The binder covered a largely helical surface of a DUF4325 domain-containing protein from Nitrospinota. One part of this surface mixed polar and nonpolar side chains, while another, near the end of the target chain, was rich in leucine, methionine and acidic residues. The binder was a three-helix miniprotein of 65 residues.

Target sequence: MKIKLAEVIGEQLASIDDGKKLFDLLMPVMKEKQNAVLDLSGVKTLLTPFLHGGIGPLFDFYDKGMIMARLSIANASAEQLKKINEYIDNTDRRDTQSTHREIMEDLFDEDDLNDLGM

Starting binder sequence: SKLDEMMERTAEYLKENGISDEEIESFLSFAQEVLEQFDNEKQQIKFFAENFADILADYKEAAAQ

Co-folded model of the target and the binder:
């Protein structure tokens, strides 16, 4: 399934709500064990809240290997491709490595950290 | 609030890494606007903590325009 993001969602991919539109398209593809191609032609802005809304929730159901096997990126700039790959890598590794772990331990007790999944 | 405390600790972290007070204020303003999209403080804290490097990169991209 080829998804032309700029045509289907918009050229400014910056919000969680727009990300949820992507998630709604991707979830059936993942459930049916099909492949999706994200076409970034015409996309002018690609920010983390969009990726969080669209790709992030897939990690509740699938691991990185499955997501990367089913999801291909087309017509992305090097910078856009790097941002998507880094988001997926960081989201996959979140439970084992945190840049802010020490700050979080100062602010939250063990129960709070467990509730946050850290 | 825990979000405010996290933001203060983040500011201290960035300052220790040589980031100017002006740039820190600008980044935290950007981050707070992003976090307004979340329904509650717990989601805001989780998103910020888990995606800090990506949010910082988003800020740098926005500041360059």
């Amino acid at each position: 399934m080829k998804i032309k993001l700029a045509e289907v969602i918009g050229e400014q991919l910056a919000s969680i709500d727009d990300g949820k539109k992507l998630f709604d398209l991707l979830m059936p593809v993942m459930k049916e064990k099909q492949n999706a191609v994200l076409d970034l032609s015409g996309v002018k802005t690609l920010l983390t809240p969009f990726l969080h809304g669209g790709i992030g929730p897939l990690f509740d159901f699938y691991d990185k290997g499955m997501i990367m096997a089913r999801l291909s990126i087309a017509n992305a700039s090097a910078e856009q491709l790097k941002k998507i790959n880094e988001y997926i890598d960081n989201t996959d590794r979140r439970d084992t490595q945190s840049t802010h772990r020490e700050i979080m331990e100062d602010l939250f007790d063990e129960d709070d950290l467990n509730d946050l999944g850290m | 609030s825990k979000l405010d405390e996290m933001m203060e600790r983040t500011a201290e972290y960035l300052k220790e890494n040589g980031i100017s007070d002006e740039e820190i204020e600008s980044f935290l303003s950007f981050a707070q606007e992003v976090l307004e999209q979340f329904d509650n403080e717990k989601q805001q804290i989780k998103f910020f903590a888990e995606n800090f490097a990506d949010i910082l990169a988003d800020y740098k991209e926005a500041a360059a325009q």

All structures and binding effects described here were computed, not measured. Each variant carried mutations in the binder and was compared with the parent, the best design up to that point.

Isoleucine in place of both Glu50 and Phe52, with tyrosine in place of Glu61, was predicted to weaken binding greatly. In the parent, these third-helix glutamates formed salt bridges with target Arg94 and Lys83, respectively, and Phe52 rested on target His100. Neither replacement for glutamate could pair charges, and no reliable pose emerged.

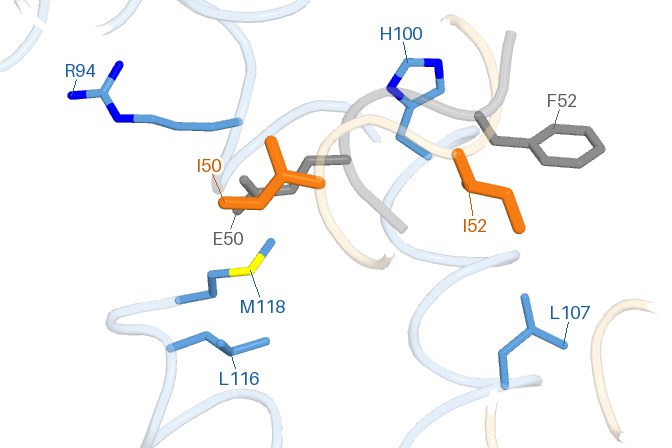
Isoleucine in place of Glu50 and Phe52 near target Arg94 and His100, with old side chains gray, new ones orange and target residues blue. Throughout, dashed lines are the polar contacts of just the one model drawn; the text follows the consensus of the predictions, so the two can differ.

Serine in place of Gln37, phenylalanine in place of Asn51 and asparagine in place of Glu61 also weakened predicted binding sharply, leaving the pose uncertain. Gln37, in the second helix, had hydrogen-bonded to the backbone of target Ile16, and Asn51 had touched target Thr48. Serine was probably too short for that bond, and asparagine lacked the charge for target Lys83.

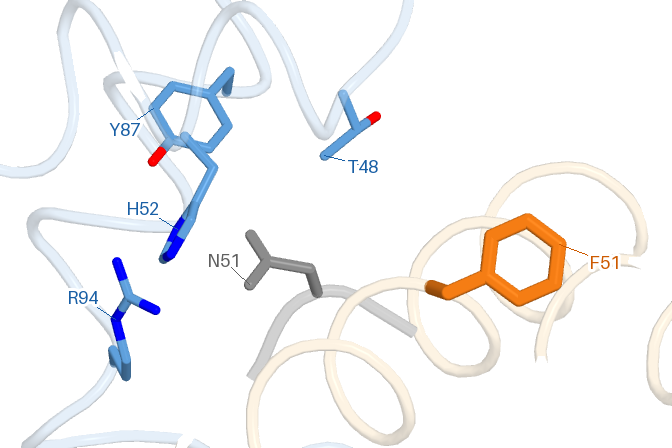
Phenylalanine in place of Asn51, overlaid on the parent's pose, with target Thr48, His52 and Tyr87.

Tyrosine in place of Phe47, valine in place of Ala49 and histidine in place of Asn51 were predicted to strengthen binding greatly, and this variant became the parent. Ala49 had touched target Met104 and Met118; valine also reached Phe108 and Leu116, plausibly filling that hydrophobic patch better. Tyr47 kept only target His52 of its former partners, and His51 made light contacts. Binder Asp54 also lost an unfavorable proximity to target Glu86. No mutation could be credited alone.

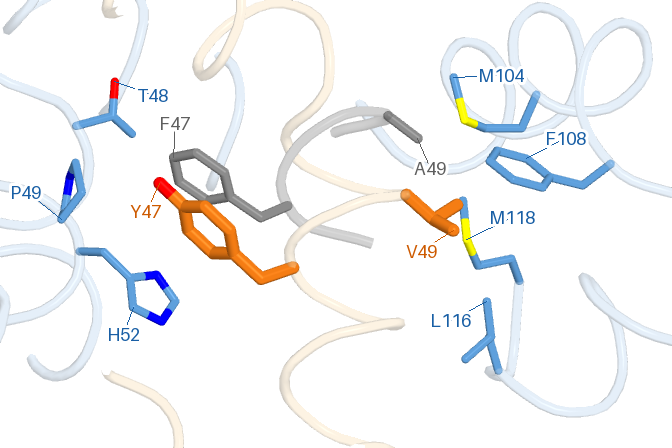
Valine in place of Ala49 and tyrosine in place of Phe47, with target His52, Met104, Phe108, Leu116 and Met118.

A steep fall in predicted binding followed leucine in place of Gln37, alanine in place of Asp54 and lysine in place of Glu61. No dependable pose remained. Leucine could not hydrogen-bond to target Ile16, alanine offered less to target Thr48, and lysine may have repelled target Lys83.

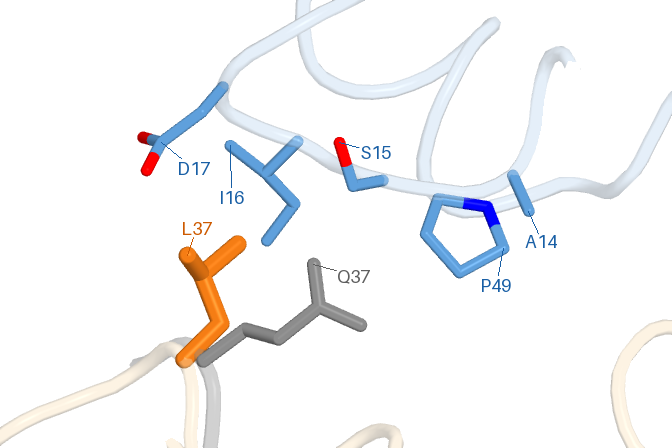
Leucine in place of Gln37, overlaid on the parent's pose, with target Ser15 and Ile16.

Proline in place of Met6, with arginine in place of Lys42, was predicted to strengthen binding, and both were carried forward. Early in the first helix, proline kept methionine's contact with target Phe108 but not Asp112. Neither residue at position 42 held a steady contact. The gain may have come indirectly, since binder Glu61 now touched target Leu47 and hydrogen-bonded to the backbone of Leu46.

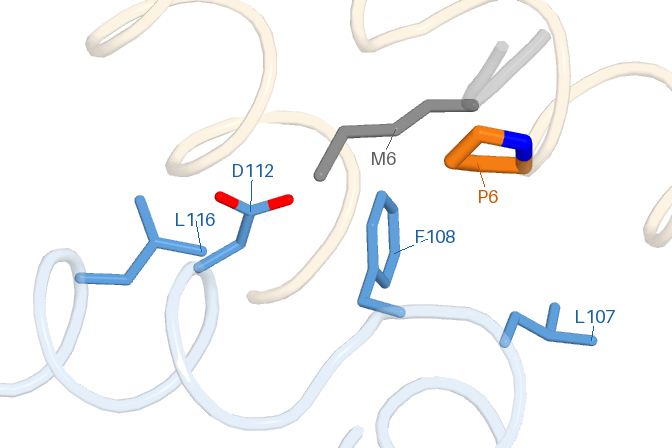
Proline in place of Met6, with target Phe108 and Asp112.

Arginine in place of Lys2 and serine in place of Thr10 strengthened predicted binding further, giving a new parent. Arg2 brushed target Asp112, where lysine had no steady contact, and serine grazed target Leu107 as threonine had. Positive charge might suit this acidic edge, but such faint contacts did not explain the gain.

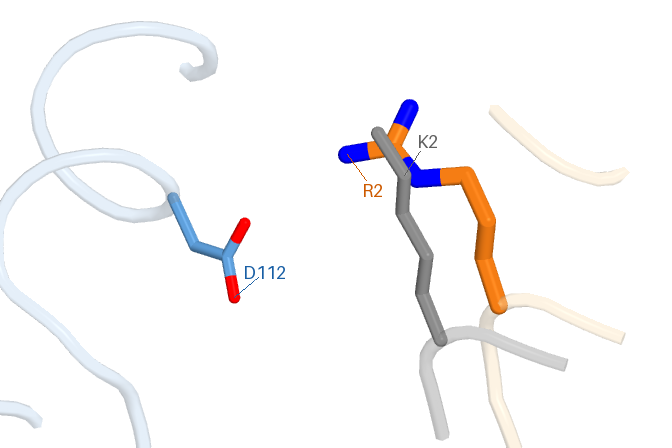
Arginine in place of Lys2, with target Asp112.

Asparagine in place of Arg2, lysine in place of Asp54 and isoleucine in place of Glu61 were predicted to weaken binding severely. The pose became unreliable. Isoleucine could reproduce neither the salt bridge to target Lys83 nor a side-chain hydrogen bond to Leu46, and the charge reversal beside target Thr48 may have added to the cost.

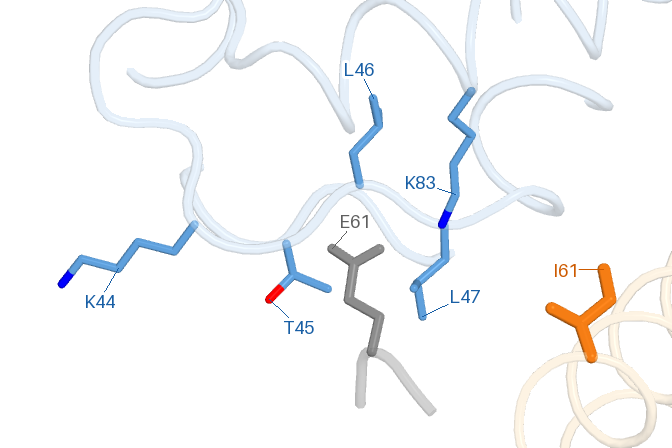
Isoleucine in place of Glu61, overlaid on the parent's pose, with target Leu46, Leu47 and Lys83.

With alanine in place of Ile45 and phenylalanine in place of Ala53, predicted binding weakened. Alanine still touched target Leu116, though with less hydrophobic surface to offer. Phe53 found a new partner in target Ile103, but binder Arg9 and Phe52 lost target Leu107 and Met104, respectively.

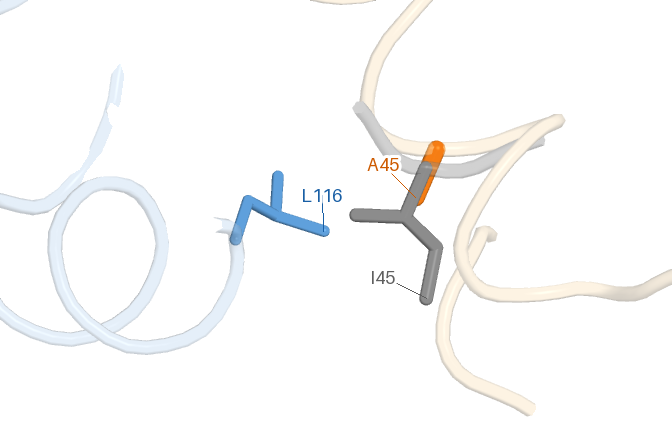
Alanine in place of Ile45, with target Leu116.

Methionine in place of Arg2, arginine in place of Glu5 and valine in place of Ala62 left predicted binding about the same, and the parent stayed. Arg5 exchanged a like-charge approach to target Asp112 for a salt bridge with Asp109, and Val62 reached target Leu47, while Met2 held no steady contact. Attractive new contacts thus brought no net benefit.

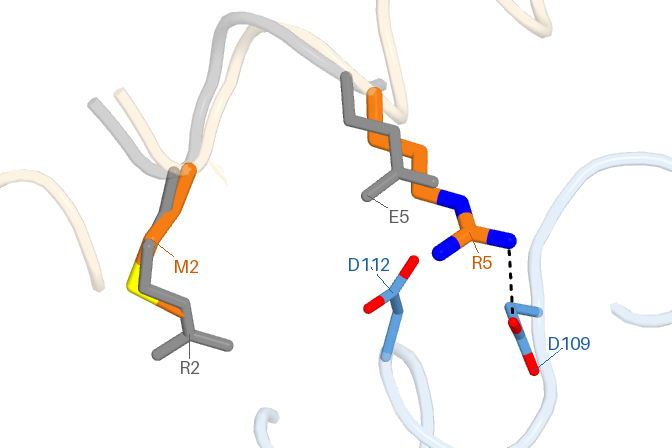
Arginine in place of Glu5 and methionine in place of Arg2, with target Asp109 and Asp112.

Valine in place of Phe38, with glutamine in place of both Arg42 and Glu50, was predicted to weaken binding. From a binder loop, Phe38 had lain against target Ile16 and His52, whereas valine only grazed Ile16. Gln50 left target Met118 for a hydrogen bond to the backbone of Thr91, and position 42 stayed marginal. Losing the aromatic ring was one plausible cause.

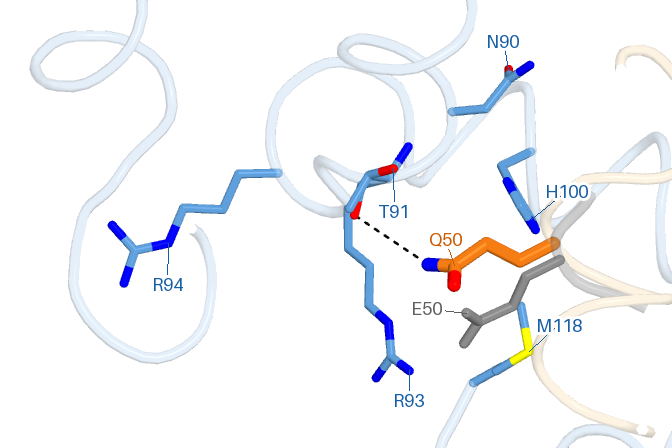
Glutamine in place of Glu50, with target Thr91, Arg94 and Met118.

Leucine in place of Pro6, paired with alanine in place of Ile45, lowered predicted affinity. Leucine added target Asp112 to the Phe108 contact, and new salt bridges formed nearby, but binder contacts with target Leu107, Met104 and Leu46 were lost. Ala45 again touched target Leu116, and its presence in a second setback suggested that the larger side chain mattered.

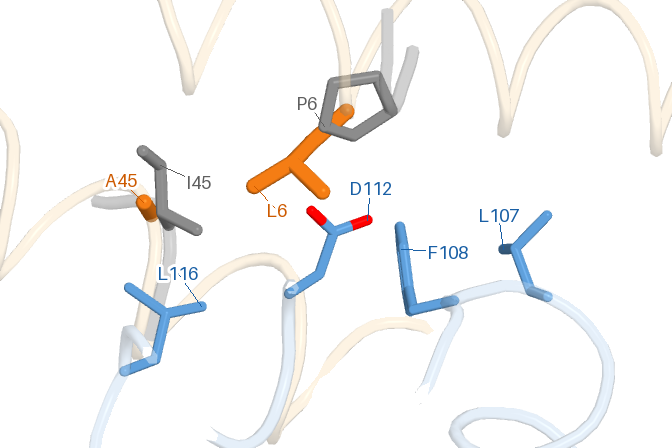
Leucine in place of Pro6 and alanine in place of Ile45, with target Phe108, Asp112 and Leu116.

Leucine in place of Arg9 and glutamate in place of His51 were predicted to weaken binding drastically, with no trustworthy pose. Arg9 had stretched across target Leu107 and Phe108, and His51 had settled against target Tyr87. Shorter reach at the first site or a lost ring at the second could have been responsible.

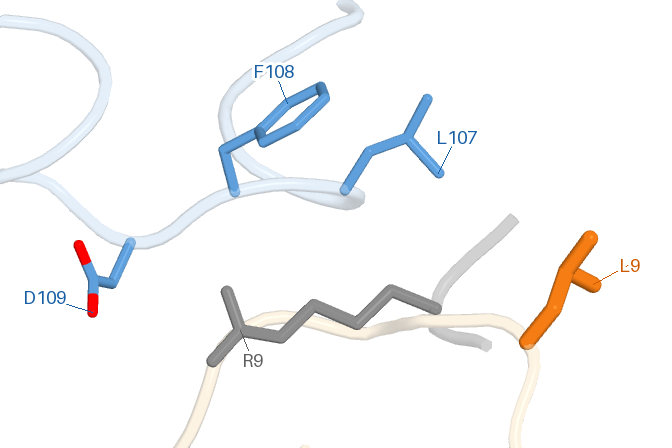
Leucine in place of Arg9, overlaid on the parent's pose, with target Leu107 and Phe108.

Predicted binding also fell steeply with lysine in place of Arg9, aspartate in place of Ser10 and arginine in place of Gln37. The pose was again uncertain. Lysine kept the charge but not arginine's flat guanidinium group, aspartate put charge beside target Leu107, and arginine may have fitted poorly against target Ser15 and Ile16.

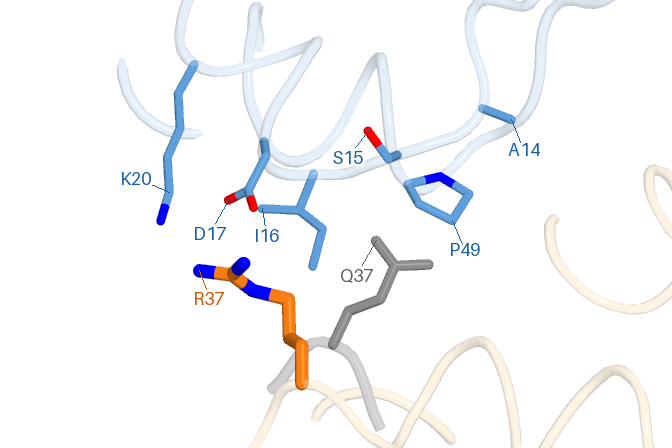
Arginine in place of Gln37, overlaid on the parent's pose, with target Ser15, Ile16 and Lys20.

Leucine in place of Pro6, now with glutamine in place of Asn17, made little difference to predicted binding and was not kept. Leucine touched target Phe108 as proline had, and position 17 remained out of contact. This apparent tolerance pointed to Ala45 as the likelier liability in the earlier pairing with Leu6.

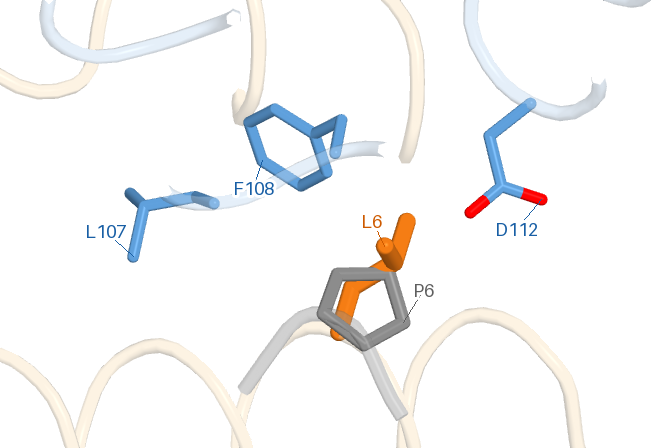
Leucine in place of Pro6, with target Leu107, Phe108 and Asp112.

Arginine in place of Asp4 and aspartate in place of Ser29 were predicted to weaken binding. Neither position steadily touched the target before or after, so the effect was presumably indirect. The binder's first residues gained contacts, while its Tyr13 left target Leu107 and its Glu61 left target Leu46 and Leu47.

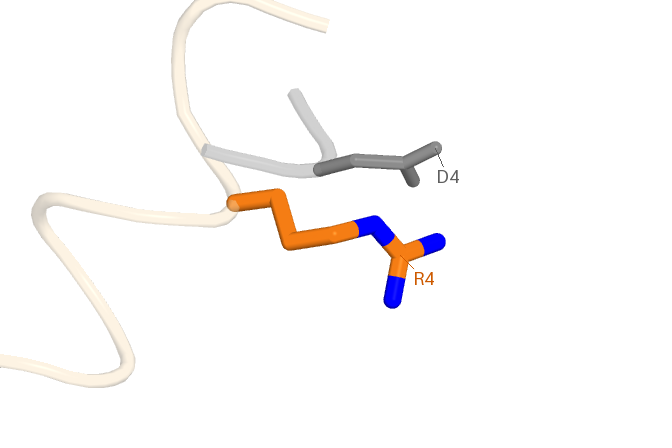
Arginine in place of Asp4, with no target residue close enough to be drawn.

Lysine in place of Arg42, with phenylalanine in place of Lys46, likewise weakened predicted binding. Both old side chains had brushed target Leu116, and neither new one found a steady partner. Binder Phe48, His51 and Phe52 lost target Phe108, Tyr87 and Met104, respectively, suggesting a less snug third helix.

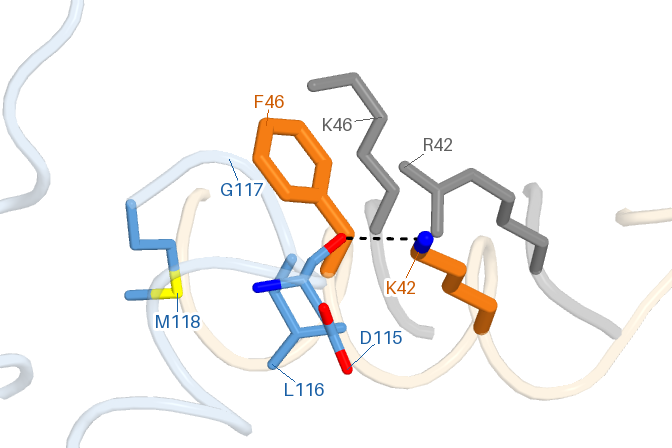
Lysine in place of Arg42 and phenylalanine in place of Lys46, with target Asp115 and Leu116.

For asparagine in place of Arg42 and leucine in place of His51, the prediction was much weaker binding and no credible pose. Arg42 had only skimmed target Asp115 and Leu116, making the loss of histidine against target Tyr87 the stronger suspect.

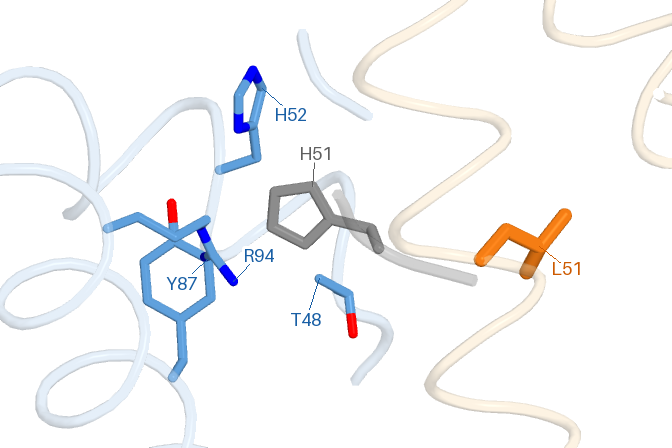
Leucine in place of His51, overlaid on the parent's pose, with target Thr48, His52 and Tyr87.

Arginine in place of Lys15, asparagine in place of His51 and glutamine in place of Glu61 were predicted to weaken binding greatly. Position 15 stayed out of contact, and Asn51 only grazed target Thr48 and Tyr87. Gln61 kept the hydrogen bond to target Leu46 but lost Leu47 and the Lys83 salt bridge, suggesting that a neutral look-alike was insufficient.

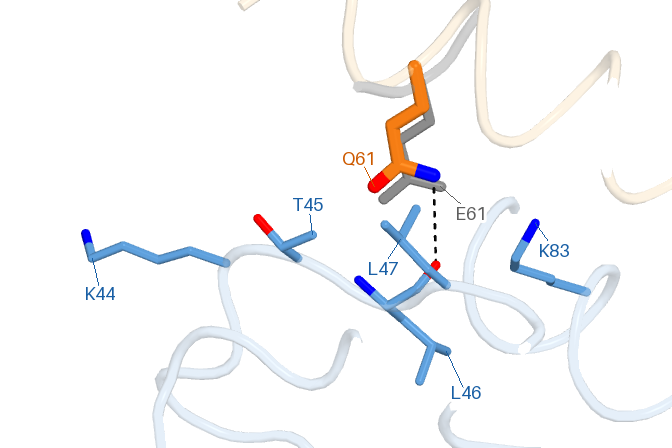
Glutamine in place of Glu61, with target Leu46, Leu47 and Lys83.

Aspartate in place of Phe38, lysine in place of Ile45 and histidine in place of Tyr47 caused a large predicted loss of binding, and no reliable pose was found. Charges now occupied sites that had contacted target Ile16 and Leu116, probably a poor match, and a smaller ring replaced the one against target His52.

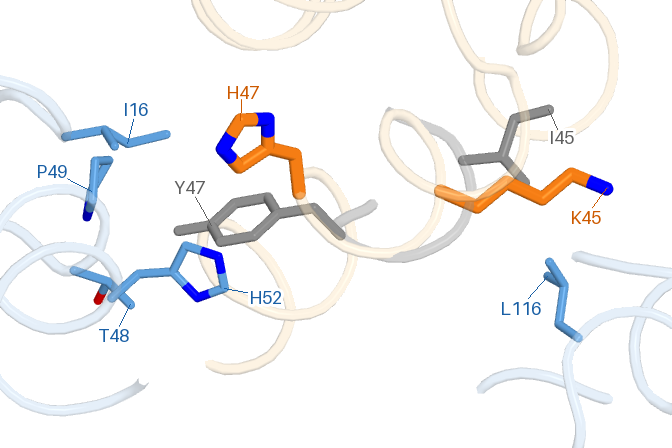
Lysine in place of Ile45 and histidine in place of Tyr47, overlaid on the parent's pose, with target His52 and Leu116.

The best design therefore carried Arg2, Pro6, Ser10, Arg42, Tyr47, Val49 and His51. It was predicted to bind far more strongly than the starting binder, with a confidently modelled interface.

Final binder sequence: SRLDEPMERSAEYLKENGISDEEIESFLSFAQEVLEQFDNERQQIKYFVEHFADILADYKEAAAQ

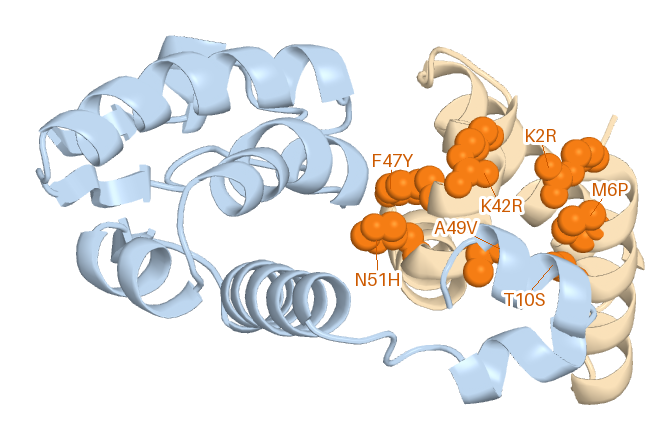
The final complex, with the target pale blue, the binder pale orange and side chains that differ from the start as orange spheres.

Because mutations always came in groups, individual preferences remained inferences. The predictions favored hydrophobic cover for target Met104, Leu107, Phe108, Leu116 and Met118, supplied by binder Ile45, Phe48, Val49 and Phe52 and flanked by Pro6, Arg9 and Tyr13. They also favored rings on the binder: Phe38 against target Ile16 and His52, Tyr47 against His52, and His51 against Tyr87. Polar anchoring came from binder Gln37 at the target Ile16 backbone, Asp54 and the never-mutated Asp58 at target Thr48, and Asp58 and Glu61 at target Lys83.

The predictions argued against replacing binder Glu61, Gln37, Asp54, Arg9 or His51, and against small or charged side chains at binder positions 38 and 45. Extra salt bridges at the target's acidic edge brought no evident predicted gain.